Researcher: The target is a universal stress protein from Fulvivirgaceae, possibly just one domain of it: MIQKVLIPTDFTIESLNTVKYLLNSYPTTTTFDIILFFGFRLPDSTIELMYFSKSRLMDDVSNPEFEEACVYIKKDHVGQIHSLRLDIFTGINMAAFQNYLEANHIERVCVSVKHQLKLPHKRSFNTLPFIYKSGIDIQEVDRSAITEKEYSGGKLI

The starting design is a 66-residue minibinder: GLTKEELRKMRRAKIIEIARELREIRGDYFNMGEEEPEALNKYIKNFVADYEERLKRLEEEEAKQQ

In silico complex, binder last:
């Protein structure tokens, strides 16, 4: 069974820990289609828009270290990853985000609570408000590090 | 030079080109049981509408500040 998962990235190695957490928390019989994505605001002016291209944007936001890490994760988890790819959300409202989730058949969004996502471009934007207000299933992959044992011992979480 | 209508047409054509570029990332999801022309047309229509709504909001914000 292939689960379709959306994960925000900022093109840092640290943002890929969300992927590792997801893959390590499931049996090897569970397979994923993973979309790493970020929000990007298209230019408002016609002149700036004419210079836009996906390849130019990816040259600006990505880096060889991040790309190598993605390749390594795919190799380390070959039986669990059906696809791992990058995508861009350019919508402006909740309806656009819900259409994006539906078009990609996303079953849940996985986020990190330990890593604050950086903005990789001057036109990039924080997608967490869209994610948390969307009504989609959200998995906070690194919150489970707090245990009931710590609660039972009188410690606060 | 170019008229406002000619600029609008160029901008819309560029937005459609961008939508097609971004669809390549999703191609395997769209091909899972949908006819490509209909799914592509729906995606592009929504993409253009989202961009045009953004421009409308910016124009409203500018008018509000005047």
């Amino acid at each position: 069974m292939i689960q379709k998962v959306l994960i925000p990235t900022d093109f840092t190695i640290e943002s890929l820990n969300t992927v590792k957490y997801l893959l390590n928390s499931y049996p090897t019989t569970t397979t994923f289609d993973i979309i790493l994505f970020f929000g990007f605001r298209l230019p408002d002016s016609t002149i700036e828009l004419m210079y836009f291209s996906k390849s130019r944007l990816m040259d600006d936001v990505s880096n060889p270290e991040f790309e190598e890490a993605c390749v390594y994760i795919k190799k380390d988890h070959v039986g669990q990853i059906h696809s791992l790819r990058l995508d861009i959300f350019t919508g402006i409202n909740m309806a656009a985000f819900q259409n994006y989730l539906e078009a990609n058949h996303i079953e849940r969004v996985c986020v990190s609570v330990k890593h604050q996502l950086k903005l990789p471009h001057k036109r990039s934007f924080n997608t967490l408000p869209f994610i948390y207000k969307s009504g989609i299933d959200i998995q906070e992959v690194d919150r489970s590090a707090i245990t009931e044992k710590e609660y039972s011992g009188g410690k606060l979480i | 030079g170019l008229t406002k209508e000619e600029l609008r047409k160029m901008r819309r054509a560029k937005i459609i080109e961008i939508a097609r570029e971004l669809r390549e990332i999703r191609g395997d999801y769209f091909n899972m049981g949908e006819e490509e022309p209909e799914a592509l047309n729906k995606y592009i229509k929504n993409f253009v509408a989202d961009y045009e709504e953004r421009l409308k909001r910016l124009e409203e914000e500018e008018a509000k500040q005047q």

Where does it sit?

Modeller: Its first helix lies against target Leu49, Met50, Phe52 and Lys54, its second against Leu42, Asp44, Thr90 and Ile92, and the connecting loop reaches target Arg85. Every structure and binding outcome here comes from computation, not experiment.

Researcher: What do the binder replacements I15T, F47H and L58A do together?

Modeller: The mutant ranks worse, with no reliable pose. Ile15 in the first helix rests on target Leu49; in the second, Phe47 meets target Leu42 and Thr90, and Leu58 meets Asp44. Lost hydrophobic surface may be the cost, but no single replacement can be blamed.

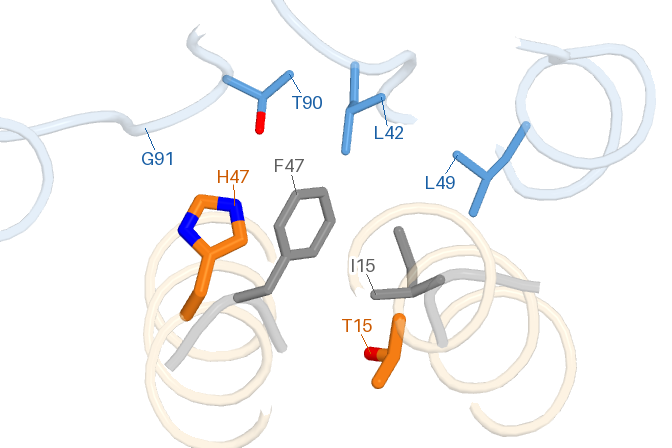
F47H and I15T overlaid on the earlier pose near target Leu42, Leu49 and Thr90, with old side chains gray, new ones orange and target residues blue. The close-ups each come from a single predicted structure, whose polar contacts are dashed; the description keeps to bonds found in a majority of the models.

Researcher: And D50N, in the second helix?

Modeller: It underperforms in silico. Asp50 only grazes target Ile92 and Ala96, which does not explain why removing its charge leaves the pose uncertain.

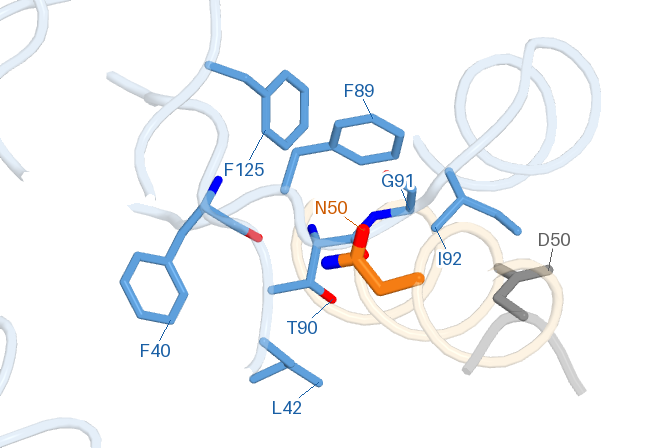
D50N overlaid on the earlier pose, near target Gly91 and Ile92.

Researcher: What about D28M, in the loop?

Modeller: That is expected to hurt, and no dependable pose emerges. Asp28 forms a salt bridge with target Arg85, which neutral methionine cannot supply.

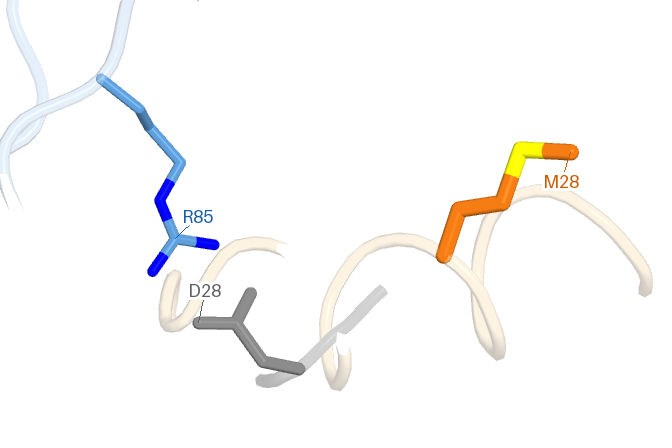
D28M overlaid on the earlier pose, near target Arg85.

Researcher: How about D28R with R54Y and Q65K in the second helix?

Modeller: They rank worse, without a settled pose. Arg28 would put a positive charge by target Arg85, and Tyr54 cannot keep Arg54's salt bridge with target Asp44. Gln65 has no steady contact to lose. The effects cannot be separated.

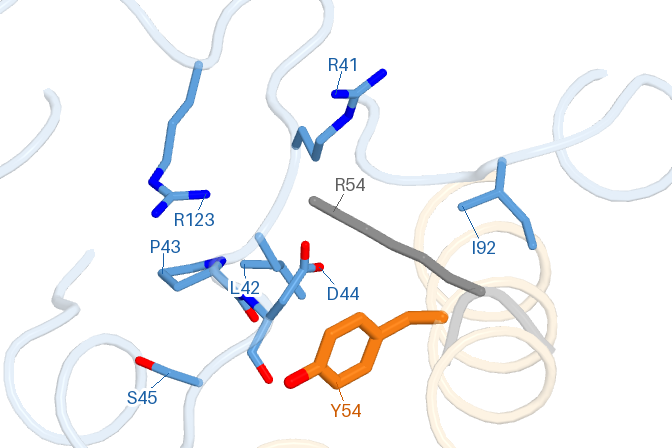
R54Y overlaid on the earlier pose, near target Arg41 and Asp44.

Researcher: What about I25D and Y29S in the loop, with R54Q?

Modeller: This mutant outperforms the start by a wide margin in silico and becomes the working design. Arg54 pairs with target Asp44 but sits near the positive Arg41. Neutral Gln54 hydrogen-bonds to Asp44, keeps the bond to Leu42's backbone and lies against Arg41, plausibly relieving repulsion. Tyr29 merely brushes target Ala103, whereas Ser29's backbone bonds to target Lys74. Position 25 has no steady contact either way. Binder Tyr43 also gains a hydrogen bond to target Asp87, and binder Met32 reaches Ser83. The credit belongs to the trio.

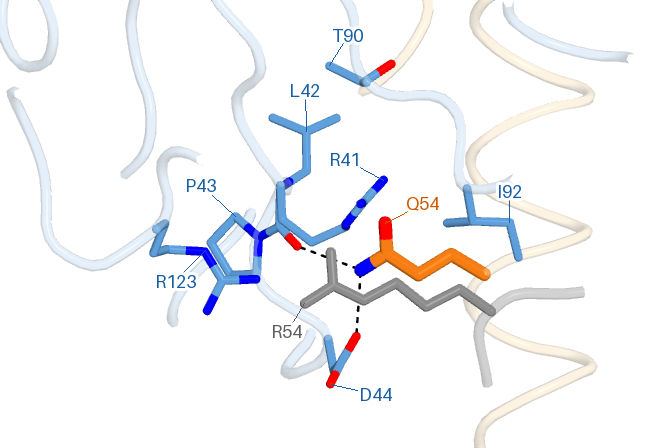
R54Q near target Arg41, Leu42 and Asp44.

Researcher: And R11Y in the first helix, with M32L and E35D in the loop?

Modeller: They rank far worse than the working design, and the placement becomes unreliable. Arg11 hydrogen-bonds to target Thr46 and leans on Leu49. Met32 nestles among target Lys74, Ile81 and Ser83, pairing backbones with Leu84, while Glu35 skims Arg85. The first two have more to lose, but neither is isolated.

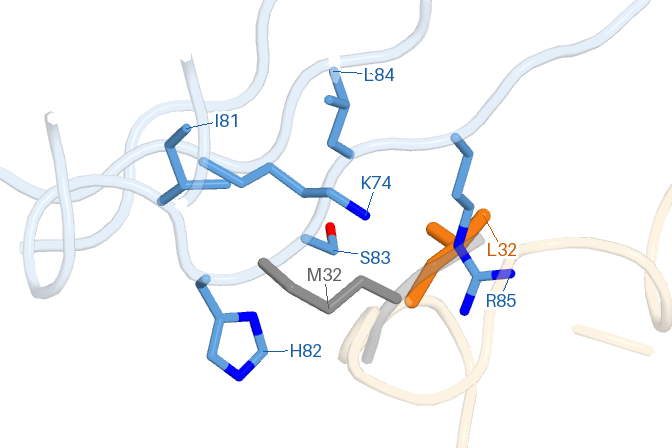
M32L overlaid on the earlier pose, near target Lys74, Ile81 and Ser83.

Researcher: What does F30L do in the loop?

Modeller: It ranks about level, so Phe30 stays. The ring touches target Phe66, Glu67, Cys70 and Leu86. Leucine keeps only the last two, suggesting a smaller hydrophobic group suffices.

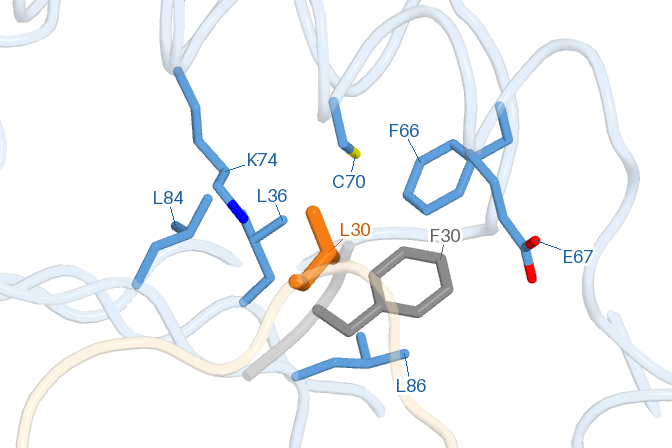
F30L near target Phe66, Cys70 and Leu86.

Researcher: And R11G?

Modeller: It underperforms heavily in silico, leaving no trustworthy pose. Glycine removes the side chain that meets target Thr46 and Leu49. It also favors helices poorly, so both contact and helix stability may suffer.

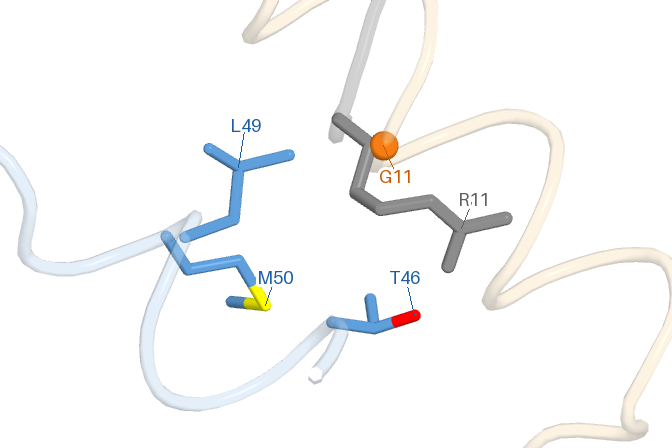
R11G near target Thr46, Leu49 and Met50.

Researcher: What about R11F, S29Q and M32S?

Modeller: The combination is expected to hurt greatly. Phe11 still covers target Thr46 and Leu49 but cannot make the hydrogen bond. Gln29 loses the backbone bond to target Lys74, and Ser32 only grazes His82 and Ser83. Binder Tyr43's bond to target Asp87 goes too, so several losses could contribute.

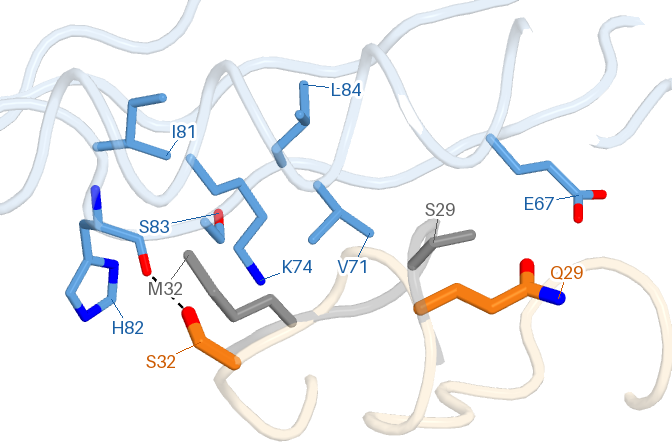
M32S and S29Q near target Lys74, Ile81 and Ser83.

Researcher: And L7W, early in the first helix?

Modeller: The ranking is essentially unchanged, so Leu7 remains. Tryptophan turns a glancing touch on target Thr46 into real packing, apparently too peripheral to matter.

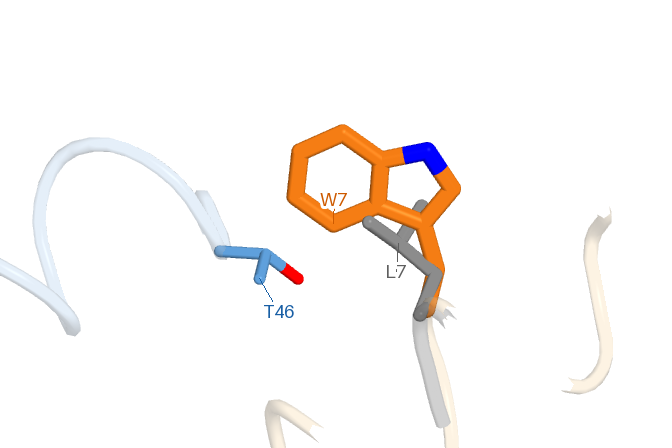
L7W near target Thr46.

Researcher: What about Y43F, in the second helix?

Modeller: It ranks worse. Tyr43 hydrogen-bonds to target Asp87 and lies against Tyr100, while phenylalanine hardly reaches Asp87. Only the hydroxyl differs, so that bond probably holds the ring in place.

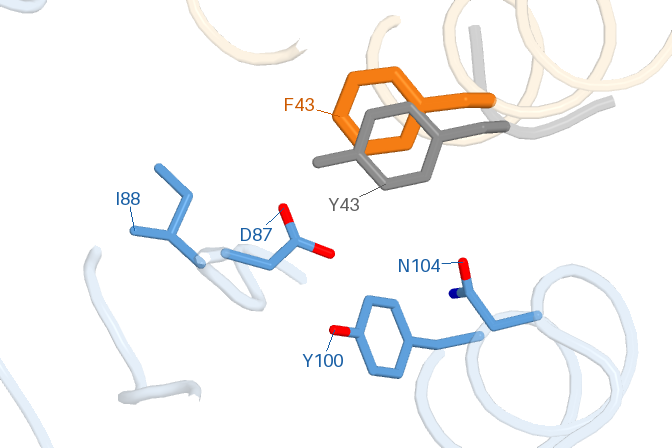
Y43F near target Asp87 and Tyr100.

Researcher: And S29D?

Modeller: It makes no clear predicted difference and is not kept. Asp29 retains the backbone bond to target Lys74 and adds a salt bridge with Lys54. The cost of stripping water from those charges may offset their attraction.

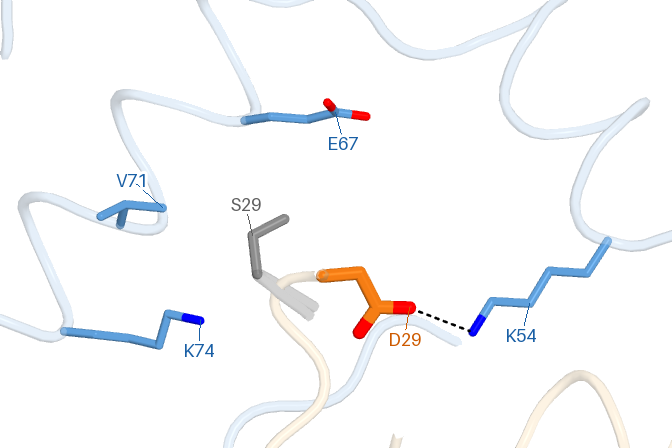
S29D near target Lys54 and Lys74.

Researcher: What does L22F do in the first helix?

Modeller: It outperforms the working design in silico and takes its place. Leu22 touches target Lys54 and Ile88; phenylalanine keeps both and adds Asp87, so the broad ring seems to fill this space better. Binder Asp28 gains a salt bridge with target Lys54, and binder Arg23 settles against Arg85.

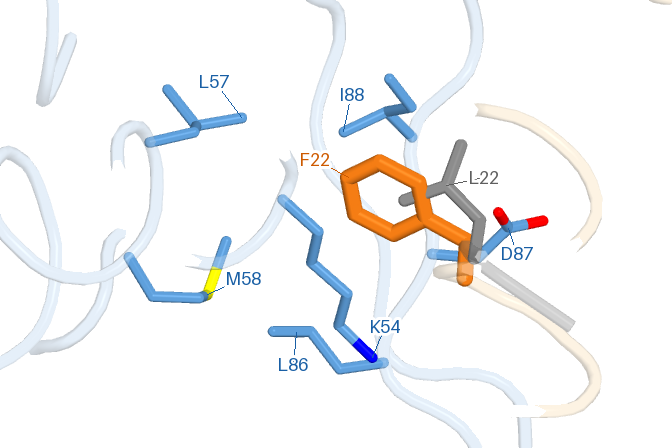
L22F near target Lys54, Asp87 and Ile88.

Researcher: And D28R alone?

Modeller: That ranks far worse. The bridge to target Lys54 gives way to bridges with Asp59 and Glu67, but the binder shifts, and its Met10 and Arg11 lose their packing on target Met50, Thr46 and Leu49. The new pairs apparently cannot repay that loss.

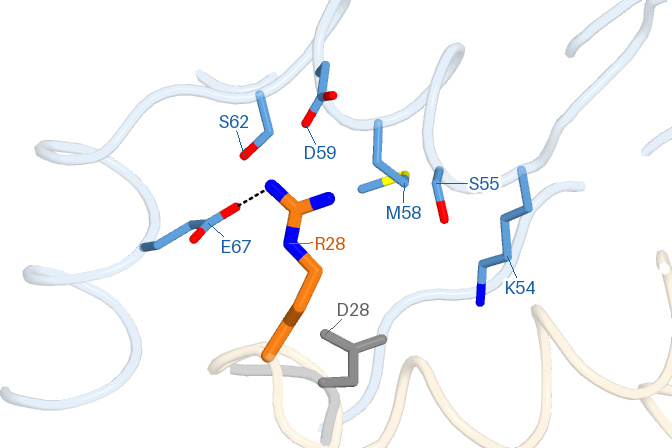
D28R near target Lys54, Asp59 and Glu67.

Researcher: What about N31D, in the loop?

Modeller: It comes out roughly even, so Asn31 stays. Asparagine rests on target Arg85 and bonds to Leu86's backbone. Aspartate instead bridges to Lys74 and pairs backbones with Leu84, while binder Asp28 loses its bridge. It looks like an even trade.

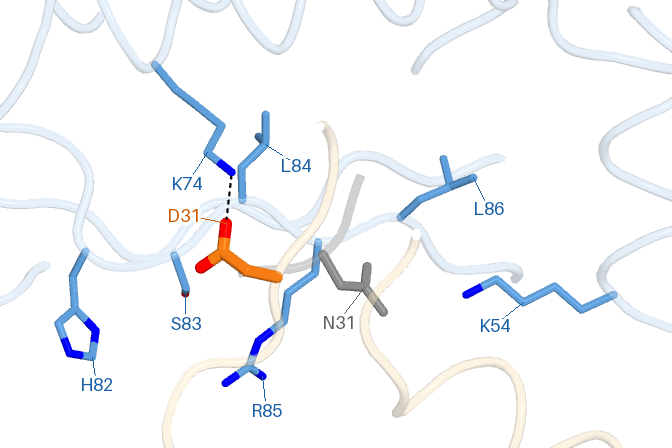
N31D near target Lys74, Leu84 and Arg85.

Researcher: And F22I and Y43K, with R57M in the second helix?

Modeller: This mutant underperforms in silico. Ile22 keeps target Ile88 and makes a backbone bond to Lys54, but no longer reaches Asp87. Lys43 exchanges target Asp87 and Tyr100 for Asn104, while Met57 touches Ile92 as arginine does. Losing both rings is a plausible, unisolated cause.

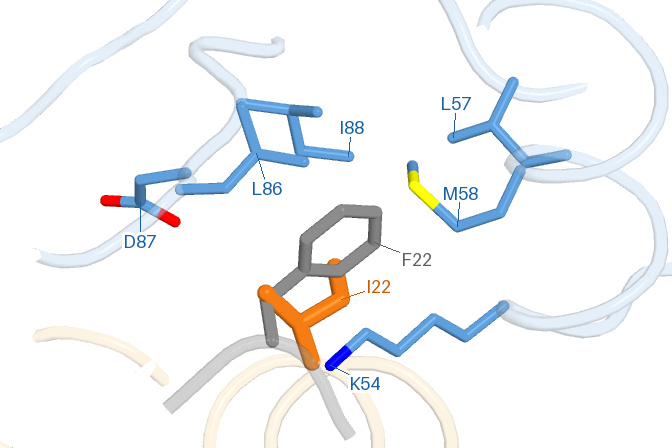
F22I near target Lys54, Asp87 and Ile88.

Researcher: What about I15V?

Modeller: It is expected neither to help nor to hurt, and Ile15 remains. Valine is one carbon shorter but still hydrophobic, and still reaches target Leu49.

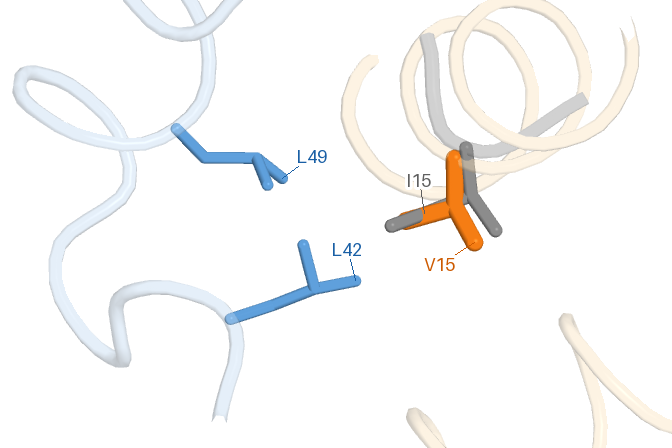
I15V near target Leu42 and Leu49.

Researcher: And F22K?

Modeller: It ranks worse. Lysine holds none of the ring's contacts, and the binder loop loses links to target Lys54, Lys74 and Phe66. A flexible positive chain probably sits poorly between target Lys54 and hydrophobic Ile88.

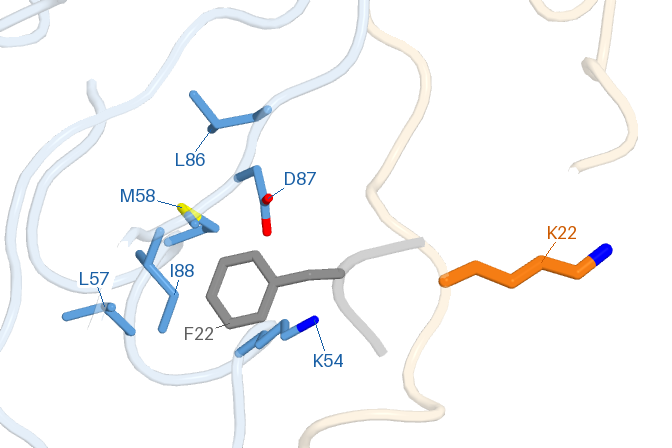
F22K near target Lys54, Asp87 and Ile88.

Researcher: What about E21I in the first helix, M32H, and N46G in the second?

Modeller: Together they underperform by a large margin in silico, with no convincing pose. Glu21 and Asn46 hydrogen-bond to the backbones of target Lys54 and Asn99, which isoleucine and glycine have no polar side chain to do. Histidine may also fit Met32's niche by target Ile81 poorly. Their shares are unknown.

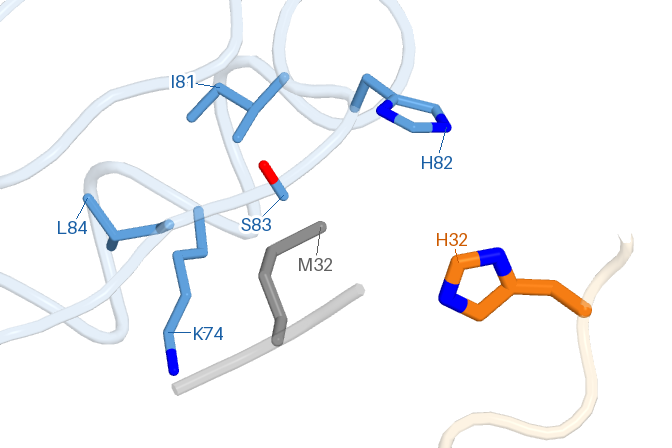
M32H overlaid on the earlier pose, near target Lys74, Ile81 and Leu84.

Researcher: Which design ranks best overall?

Modeller: The one carrying L22F, I25D, Y29S and R54Q, which ranks far better than the start and has a confidently predicted interface: GLTKEELRKMRRAKIIEIAREFREDRGDSFNMGEEEPEALNKYIKNFVADYEEQLKRLEEEEAKQQ

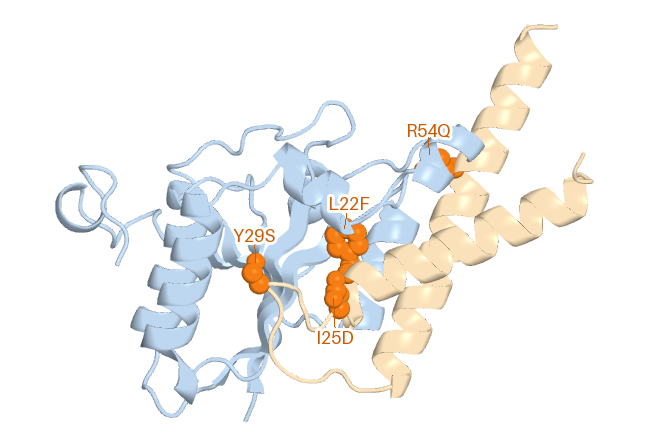
The final complex, with the target pale blue, the binder pale orange and side chains that differ from the start as orange spheres.

Researcher: What does this target want from a binder?

Modeller: The predictions favor Arg11 against target Thr46 and Leu49, phenylalanine at binder position 22 against target Lys54 and Ile88, and Tyr43 with its hydroxyl on target Asp87. They also favor aspartate at binder positions 28 and 50, though the reason at 50 is unclear. Neutral Gln54 between target Arg41 and Asp44, Ser29 near target Lys74 and Met32 by target Ile81 are supported only through combined replacements.

Binder positions 15 and 30 tolerate smaller hydrophobic side chains, while extra bulk at 7 or acids at 29 and 31 bring no predicted gain. The predictions argue against glycine at 11, positive charge at 22 or 28, and removing the hydroxyl at 43.